# Side-chain swaps in a nanobody against an aldo/keto reductase

The target was an aldo/keto reductase from Actinomycetes, possibly just one domain of it: MTVGLELPHVPVPLAPLVLGTMTFGDTADRSTAAAMVDAALDAGITGVDTANGYAGGESERILAELLPGRRERVVLATKAGIPHPDQGEHAPLSGKGLRAALDGSLKRLGTDHVDLFYLHASAVPPVSSQGTATSPS

The starting binder was a nanobody: QVQLVESGGGLVQAGGSLRLSCAASRSDVFLLLMGWYRQAPGKQRELVADIEYDGSTDYADSVKGRFTIARDNAKNTAYLQMNSLKPEDTAVYYCNAFQIYPRFRTLWGQGTQVTVSS

Here is the predicted structure of the unmutated complex.
């Protein structure tokens, strides 16, 4: 199953705009982040995008405080694949590493699931020796 | 939904051997990590062994040198060869996998009993 606008078992369709949360816990404090989430939901945005590396995990922790009572109304996405303390000594893209990263994100987010999980593997996509597009894993 | 199907458990005398198998019920999934956990009565579930898609393995200290994990990626199947079994190996053994296609999720088998008599 590829990621897309209509997702299985997600009761709310993904709107064209998605709220990015890279600033949460960095340049946007908790009260600013709360206002941004409220404004986004009021405007009909259903997608919320975070990552385990955003502000050292603080973006995910802030979302855990802001989404209770409305978790089922959002399409929540997070990412892993860049080195993070959660995976300990495991390679970030190994099965152990990715499972540990997902478990850590779920704990910080205070939820038992995310709707989308992305590989945050490379800032620069690899160039295939055959000239075909290579998806970062 | 994908199910993990364990087989190969049973009753064996100390010093004996058993081979556990775990197969995914579907072929259209990608399992990155496979392995076994075990749970003895009154104890917490513990990792026994796991194996990455590339064949890299890890073992609990209590089973190193006696147990060997392997996988057949074409069949979405993992095997646990358990040699030199001891009564303390008695437990329910659960297959476990980390699926990354079509969705990221942890899968558990229903468990198979291994009983080692002295």
């Amino acid at each position: 199953m590829t990621v897309g606008l209509e997702l299985p078992h997600v009761p709310v369709p993904l709107a064209p705009l998605v709220l990015g949360t890279m600033t949460f816990g960095d340049t946007a404090d908790r009260s600013t982040a709360a206002a941004m989430v409220d404004a986004a939901l009021d405007a009909g945005i259903t997608g919320v995008d975070t990552a385990n590396g955003y502000a050292g995990g603080e973006s995910e922790r802030i979302l855990a405080e802001l989404l209770p009572g409305r978790r089922e109304r959002v399409v929540l996405a997070t990412k892993a694949g860049i080195p993070h303390p959660d995976q300990g000594e495991h390679a970030p893209l190994s099965g152990k590493g990715l499972r540990a990263a997902l478990d850590g994100s779920l704990k910080r987010l205070g939820t038992d699931h995310v709707d989308l999980f992305y590989l945050h593997a490379s800032a620069v996509p690899p160039v295939s020796s055959q000239g075909t597009a290579t998806s970062p894993s | 939904q994908v199910q993990l199907v364990e087989s190969g458990g049973g009753l064996v005398q100390a010093g004996g051997s058993l081979r556990l198998s775990c197969a995914a019920s579907r072929s259209d999934v990608f399992l990155l990590l496979m392995g076994w956990y075990r749970q003895a009565p009154g104890k917490q579930r513990e990792l026994v062994a796991d194996i990455e898609y590339d064949g890299s393995t890890d073992y609990a200290d209590s089973v190193k040198g006696r147990f060997t994990i392997a996988r057949d990626n074409a069949k979405n199947t993992a095997y646990l060869q358990m040699n030199s079994l001891k009564p303390e190996d008695t437990a329910v053994y659960y297959c476990n996998a980390f699926q990354i296609y079509p969705r990221f999720r942890t899968l558990w088998g229903q468990g198979t009993q291994v009983t080692v008599s002295s």

The site on the target comprised a helix bearing Lys96, Leu98, Arg99 and Leu102, a strand bearing Phe117, and nearby loops. Numbering is sequential along each chain, rather than by an antibody scheme. All structures and binding changes here are computed predictions, not observations. Each variant carried swaps in the binder and was compared with the parent, the best design up to that point.

## CDR1 and CDR2 at the helix, CDR3 at the strand

The first variant had glycine in place of Leu33, which lay against target Gly95 and Lys96, and leucine in place of Phe104, which rested on target Phe117 and Leu119. It came out far behind in the prediction. The complex could not be placed reliably, perhaps because both swaps removed nonpolar surface.

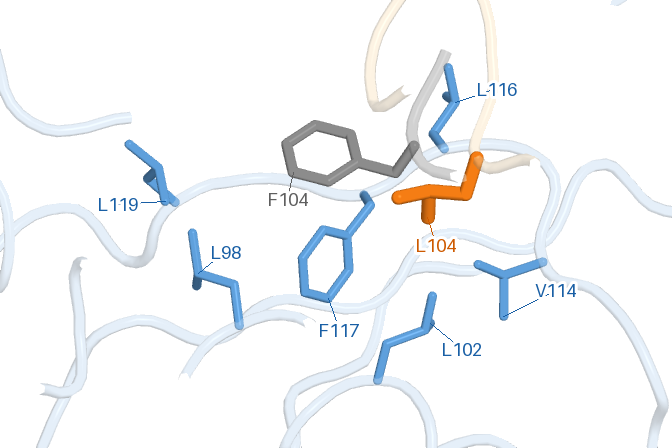
Leucine in place of Phe104 near target Phe117 and Leu119, with the old side chain gray, the new one orange and target residues blue. The close-ups each come from a single predicted structure, whose polar contacts are dashed; the text follows the consensus of the predictions, so the two can differ.

Next came histidine in place of Leu32, methionine in place of Leu33, lysine in place of Arg103 and leucine in place of Phe104. The original leucines touched target Gly95, Leu33 also reaching Lys96; Arg103 grazed target Asp115, and Phe104 met the strand. The modelled interface deteriorated sharply. No dependable arrangement emerged to show which swap mattered.

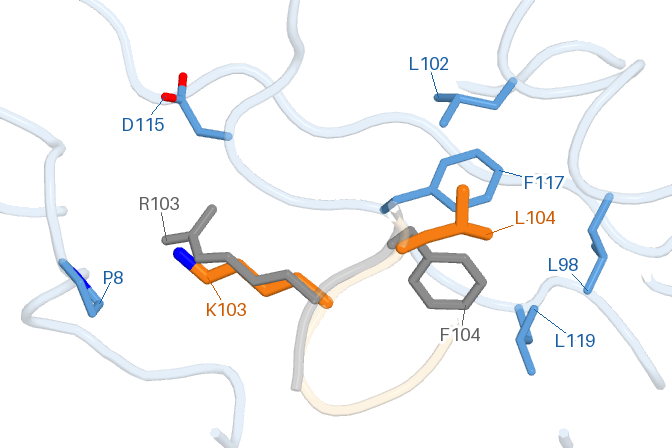
Leucine in place of Phe104 and lysine in place of Arg103, with target Asp115, Phe117 and Leu119.

Aspartate in place of Glu52 was paired with serine in place of Arg103, the light contact with target Asp115. Glu52 had touched target Ser94 and hydrogen-bonded to the backbone of Gly95 and Lys96. The prediction put this variant far behind, with its position on the target uncertain. Aspartate keeps the charge but may have been too short to reach that backbone.

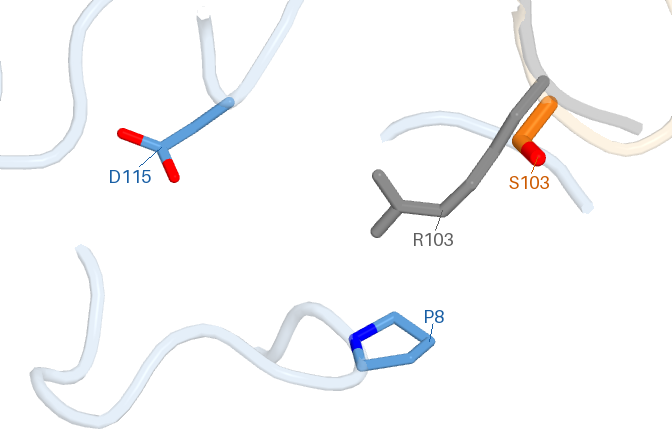
Serine in place of Arg103, beside target Pro8 and Asp115.

Another variant combined lysine in place of Leu32, serine in place of Tyr53, leucine in place of Phe98 and valine in place of Arg103. Leu32 met target Gly95, Tyr53 had no stable partner, Phe98 covered target Leu98, Arg99 and Leu102, and Arg103 brushed target Asp115. The modelled interface deteriorated greatly, and no clear binding mode remained. Losing the ring against the helix was one plausible cause.

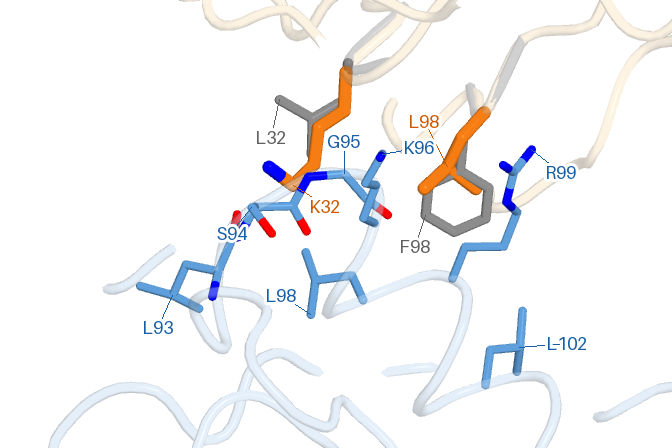
Leucine in place of Phe98 and lysine in place of Leu32, along target Gly95, Leu98, Arg99 and Leu102.

## Around target Lys96 and Arg99

Tyrosine in place of Asp58, a salt-bridge partner of target Lys96, accompanied leucine in place of Phe98, the ring on the helix. This pair trailed the parent widely in the prediction. Its placement was unreliable, but giving up both a charge pair and an aromatic face could account for the loss.

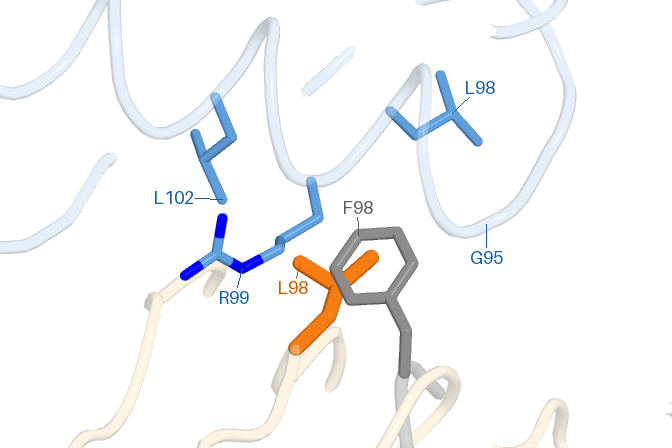
Leucine in place of Phe98, facing target Leu98, Arg99 and Leu102.

Lysine in place of Leu33, the contact with target Gly95 and Lys96, was tried with tyrosine in place of Thr106, which only skimmed target Arg99. The modelled interface deteriorated badly, leaving no trustworthy geometry. The added positive charge may have been repelled by target Lys96 and Arg99.

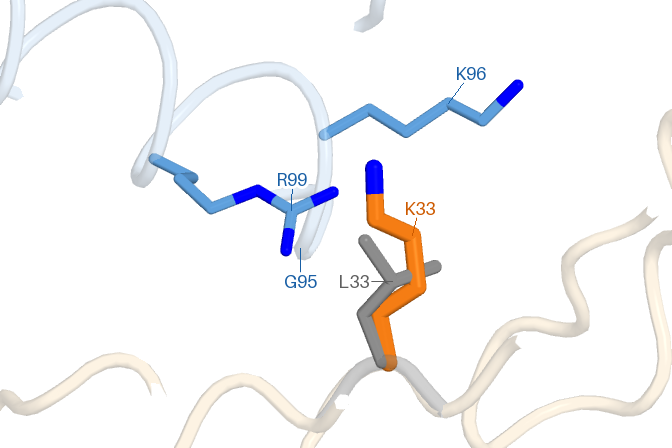
Lysine in place of Leu33, near target Gly95, Lys96 and Arg99.

Serine in place of Asn96, which hydrogen-bonded to target Arg99, came with glutamate in place of Phe104, the ring on target Phe117 and Leu119. The variant fell far behind in the prediction and had no well-defined position. A carboxylate probably suited that hydrophobic patch poorly.

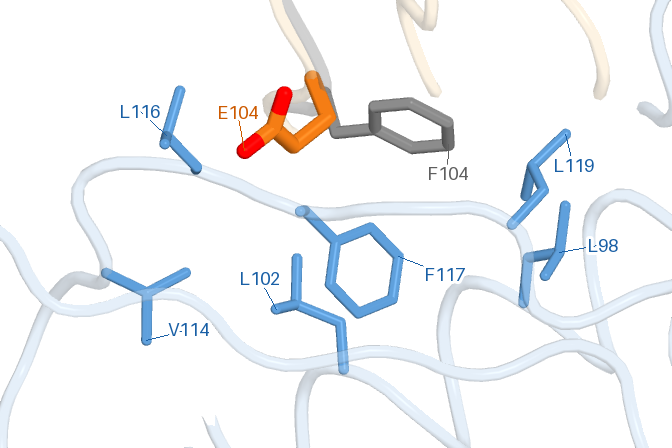
Glutamate in place of Phe104, among target Leu102, Phe117 and Leu119.

## CDR3 and the neighbouring loops

Histidine in place of Arg103, at the fringe of target Asp115, was combined with leucine in place of Phe104, on the target strand. The result came out behind in the prediction, plainly though less severely than the earlier variants. Placement was again uncertain, so contacts could not explain the milder loss.

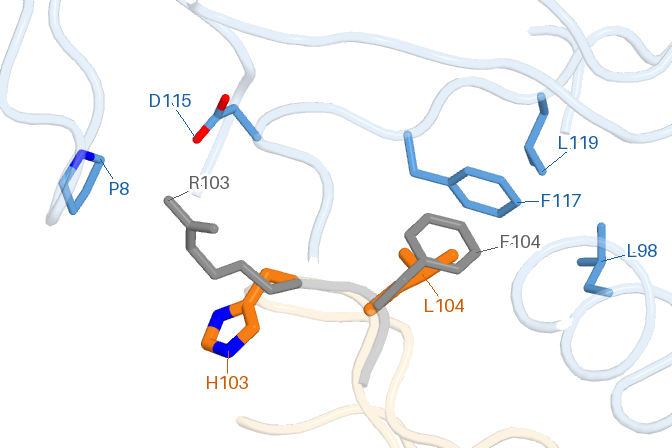
Histidine in place of Arg103 and leucine in place of Phe104, with target Asp115, Phe117 and Leu119.

The next variant had serine in place of Asn96 and isoleucine in place of Thr106. Both old residues faced target Arg99, the asparagine through a hydrogen bond and the threonine only glancingly. The modelled interface improved greatly, and this became the parent.

Ser96 kept the hydrogen bond, while Ile106 settled against target Arg99, Leu102 and Asp103. The binder shifted: its Leu33, Tyr101 and Arg103 reached target Arg99, His9 and Val10, respectively, and it lost packing against target Ser94 and Gly95. Isoleucine's larger nonpolar surface probably suited the helix, though the two swaps' contributions were not separated.

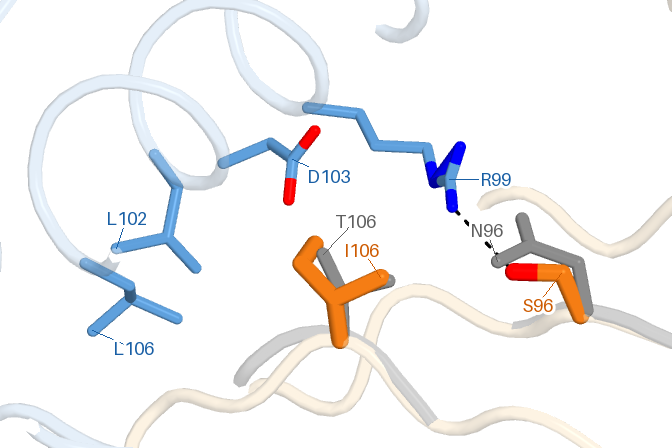
Isoleucine in place of Thr106 and serine in place of Asn96, by target Arg99, Leu102 and Asp103.

Onto this parent went lysine in place of Leu32, asparagine in place of Tyr53, tyrosine in place of Ser56 and valine in place of Arg103. The first three positions had no lasting target contact. Arg103 now lay against target Val10, His113 and Asp115, hydrogen-bonding to His113 and the His9 backbone. The variant came out clearly ahead in the prediction and became the parent, with all four swaps carried forward.

Val103 retained only packing on target His113, Lys32 grazed target Gly95, and Asn53 and Tyr56 found no steady partner. Binder Leu33 lost its contact with target Arg99. These contacts did not explain the gain.

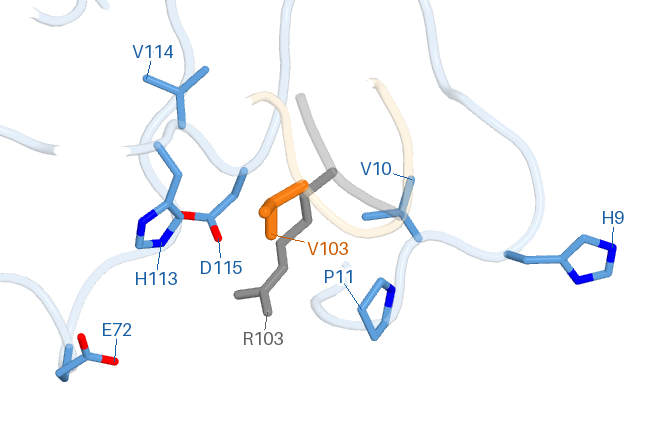
Valine in place of Arg103, with target His9, Val10, His113 and Asp115.

## The strand edge and the flanking charge pairs

Tryptophan in place of Asp58 was paired with leucine in place of Phe104. Asp58 packed and formed a salt bridge with target Lys96. Phe104 by now nestled among target Leu102, Val114, Asp115, Leu116 and Phe117, with a backbone hydrogen bond to Val114. The modelled interface deteriorated steeply. Trp58 still touched target Lys96 but could not pair with its charge, and Leu104 kept its predecessor's contacts except target Asp115. The lost salt bridge, a less complete fit at 104, or both may have been responsible.

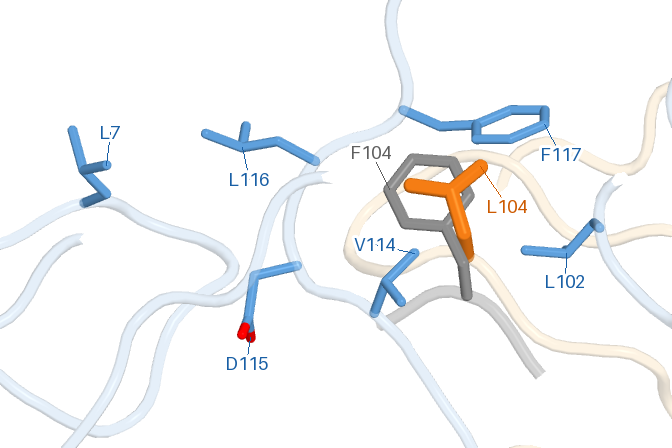
Leucine in place of Phe104, amid target Leu102, Val114, Asp115, Leu116 and Phe117.

Isoleucine in place of Tyr101, which leaned on target His9, came with serine in place of Arg105, which formed a salt bridge with target Asp112 and lay against His113. The prediction left this variant far behind. Ile101 had no stable contact, Ser105 merely brushed target Leu5 and Leu7, and binder Phe104 lost target Asp115. The swaps seemed to have loosened CDR3's hold on the target loops.

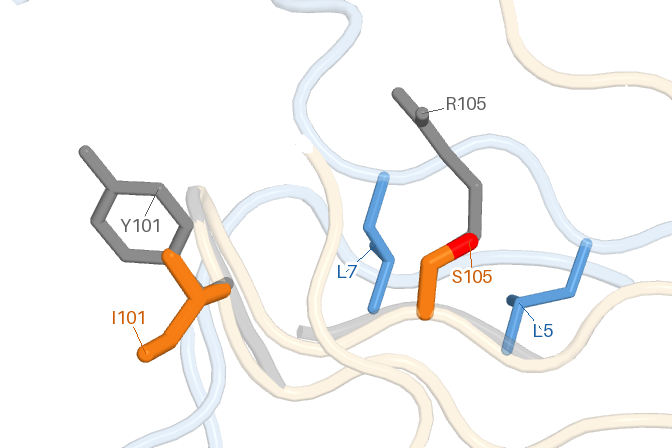
Serine in place of Arg105 and isoleucine in place of Tyr101, with target Leu5 and Leu7.

Two starting residues were then restored: tyrosine in place of Asn53, which had no steady partner, and threonine in place of Ile106, which rested on target Arg99, Leu102 and Asp103. The modelled interface deteriorated by a wide margin. Tyr53 stayed out of regular contact, and Thr106 only grazed target Arg99. The binder shifted, gaining packing at target Gly95 and rearranging it at Lys96, but losing Ser96's hydrogen bond to target Arg99 and Val103's contact with target His113. This supported a role for Ile106 in seating the binder, without isolating it.

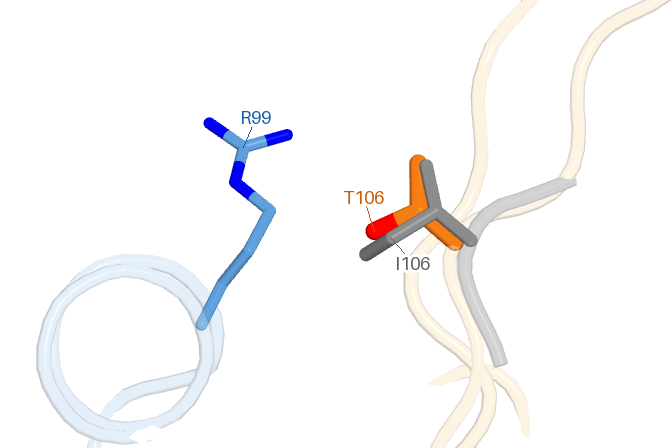
Threonine in place of Ile106, beside target Arg99.

Tryptophan in place of Phe104, the ring between the target helix and strand, was tried with serine in place of Arg105, the partner of target Asp112 and His113. The variant came out a long way behind in the prediction. Trp104 preserved the ring's contacts apart from target Asp115. Ser105 still touched target His113 and hydrogen-bonded to the Asp112 backbone, while binder Asp58 lost its packing on target Lys96. A neutral hydrogen bond may have been a poor substitute for the salt bridge, and the larger ring may have fitted less well.

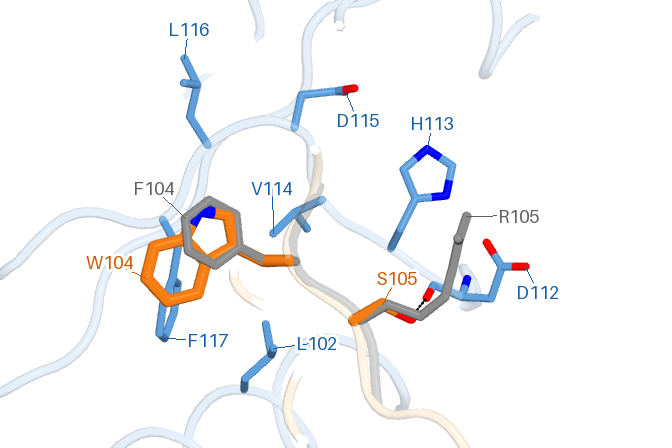
Tryptophan in place of Phe104 and serine in place of Arg105, along target Asp112, His113, Val114 and Phe117.

A further variant had glutamate in place of Phe98, asparagine in place of Tyr101, asparagine in place of Pro102 and leucine in place of Phe104. The old residues had, respectively, covered the target helix, leaned on target His9, skimmed target Asp115 and sat between helix and strand. The modelled interface deteriorated heavily.

The binder took a different orientation. Glu98 met only target Gly95, Asn101 had no stable partner, and Asn102 brushed target Phe117, Tyr118 and Leu119. Leu104 lay on target Leu98 and Phe117, its backbone hydrogen bond moving to Phe117. Removing three aromatic rings and a rigid proline probably undid the loop's fit.

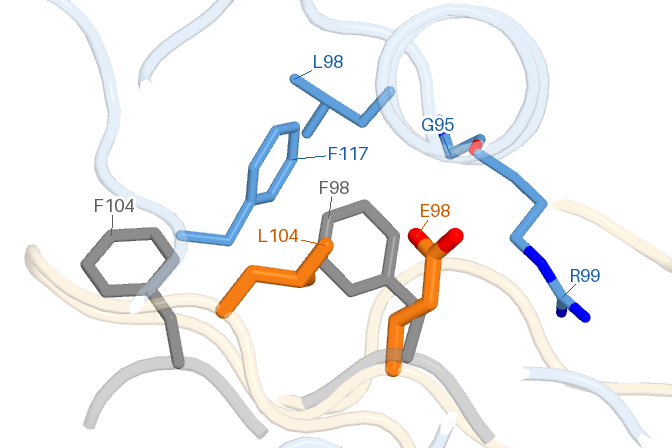
Leucine in place of Phe104 and glutamate in place of Phe98, with target Gly95, Leu98, Arg99 and Phe117.

## The complex as a whole

The best design was the last parent, carrying Lys32, Asn53, Tyr56, Ser96, Val103 and Ile106. It came out far ahead of the start in the prediction, with a confidently modelled interface: QVQLVESGGGLVQAGGSLRLSCAASRSDVFLKLMGWYRQAPGKQRELVADIENDGYTDYADSVKGRFTIARDNAKNTAYLQMNSLKPEDTAVYYCSAFQIYPVFRILWGQGTQVTVSS

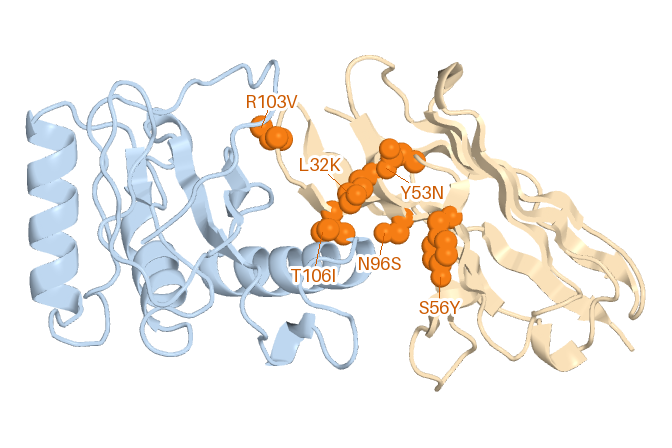
The final complex, with the target pale blue, the binder pale orange and side chains that differ from the start as orange spheres.

Every variant combined swaps, so preferences at single positions remain inferences. The predictions favor a hydrophobic CDR3 core: phenylalanine at binder position 98 against target Leu98, Arg99 and Leu102, isoleucine at 106 on the same helix, and phenylalanine at 104 between helix and strand, its backbone bonded to target Val114.

Around that core they favor complementary charges, with binder Asp50 and Asp58 facing target Lys96 and binder Arg105 facing target Asp112. Binder Leu33 and Tyr37 supplied packing on the helix, Ser96 a hydrogen bond to target Arg99, and Tyr101 and Val103 packing on target His9 and His113. Binder positions 32, 53 and 56 made little direct contact.

The predictions argue against trading away the salt bridges, shortening binder Glu52, putting lysine at 33, returning to threonine at 106, or replacing either core phenylalanine with leucine or an acid. Even tryptophan at 104 appeared only in a variant predicted to be far weaker.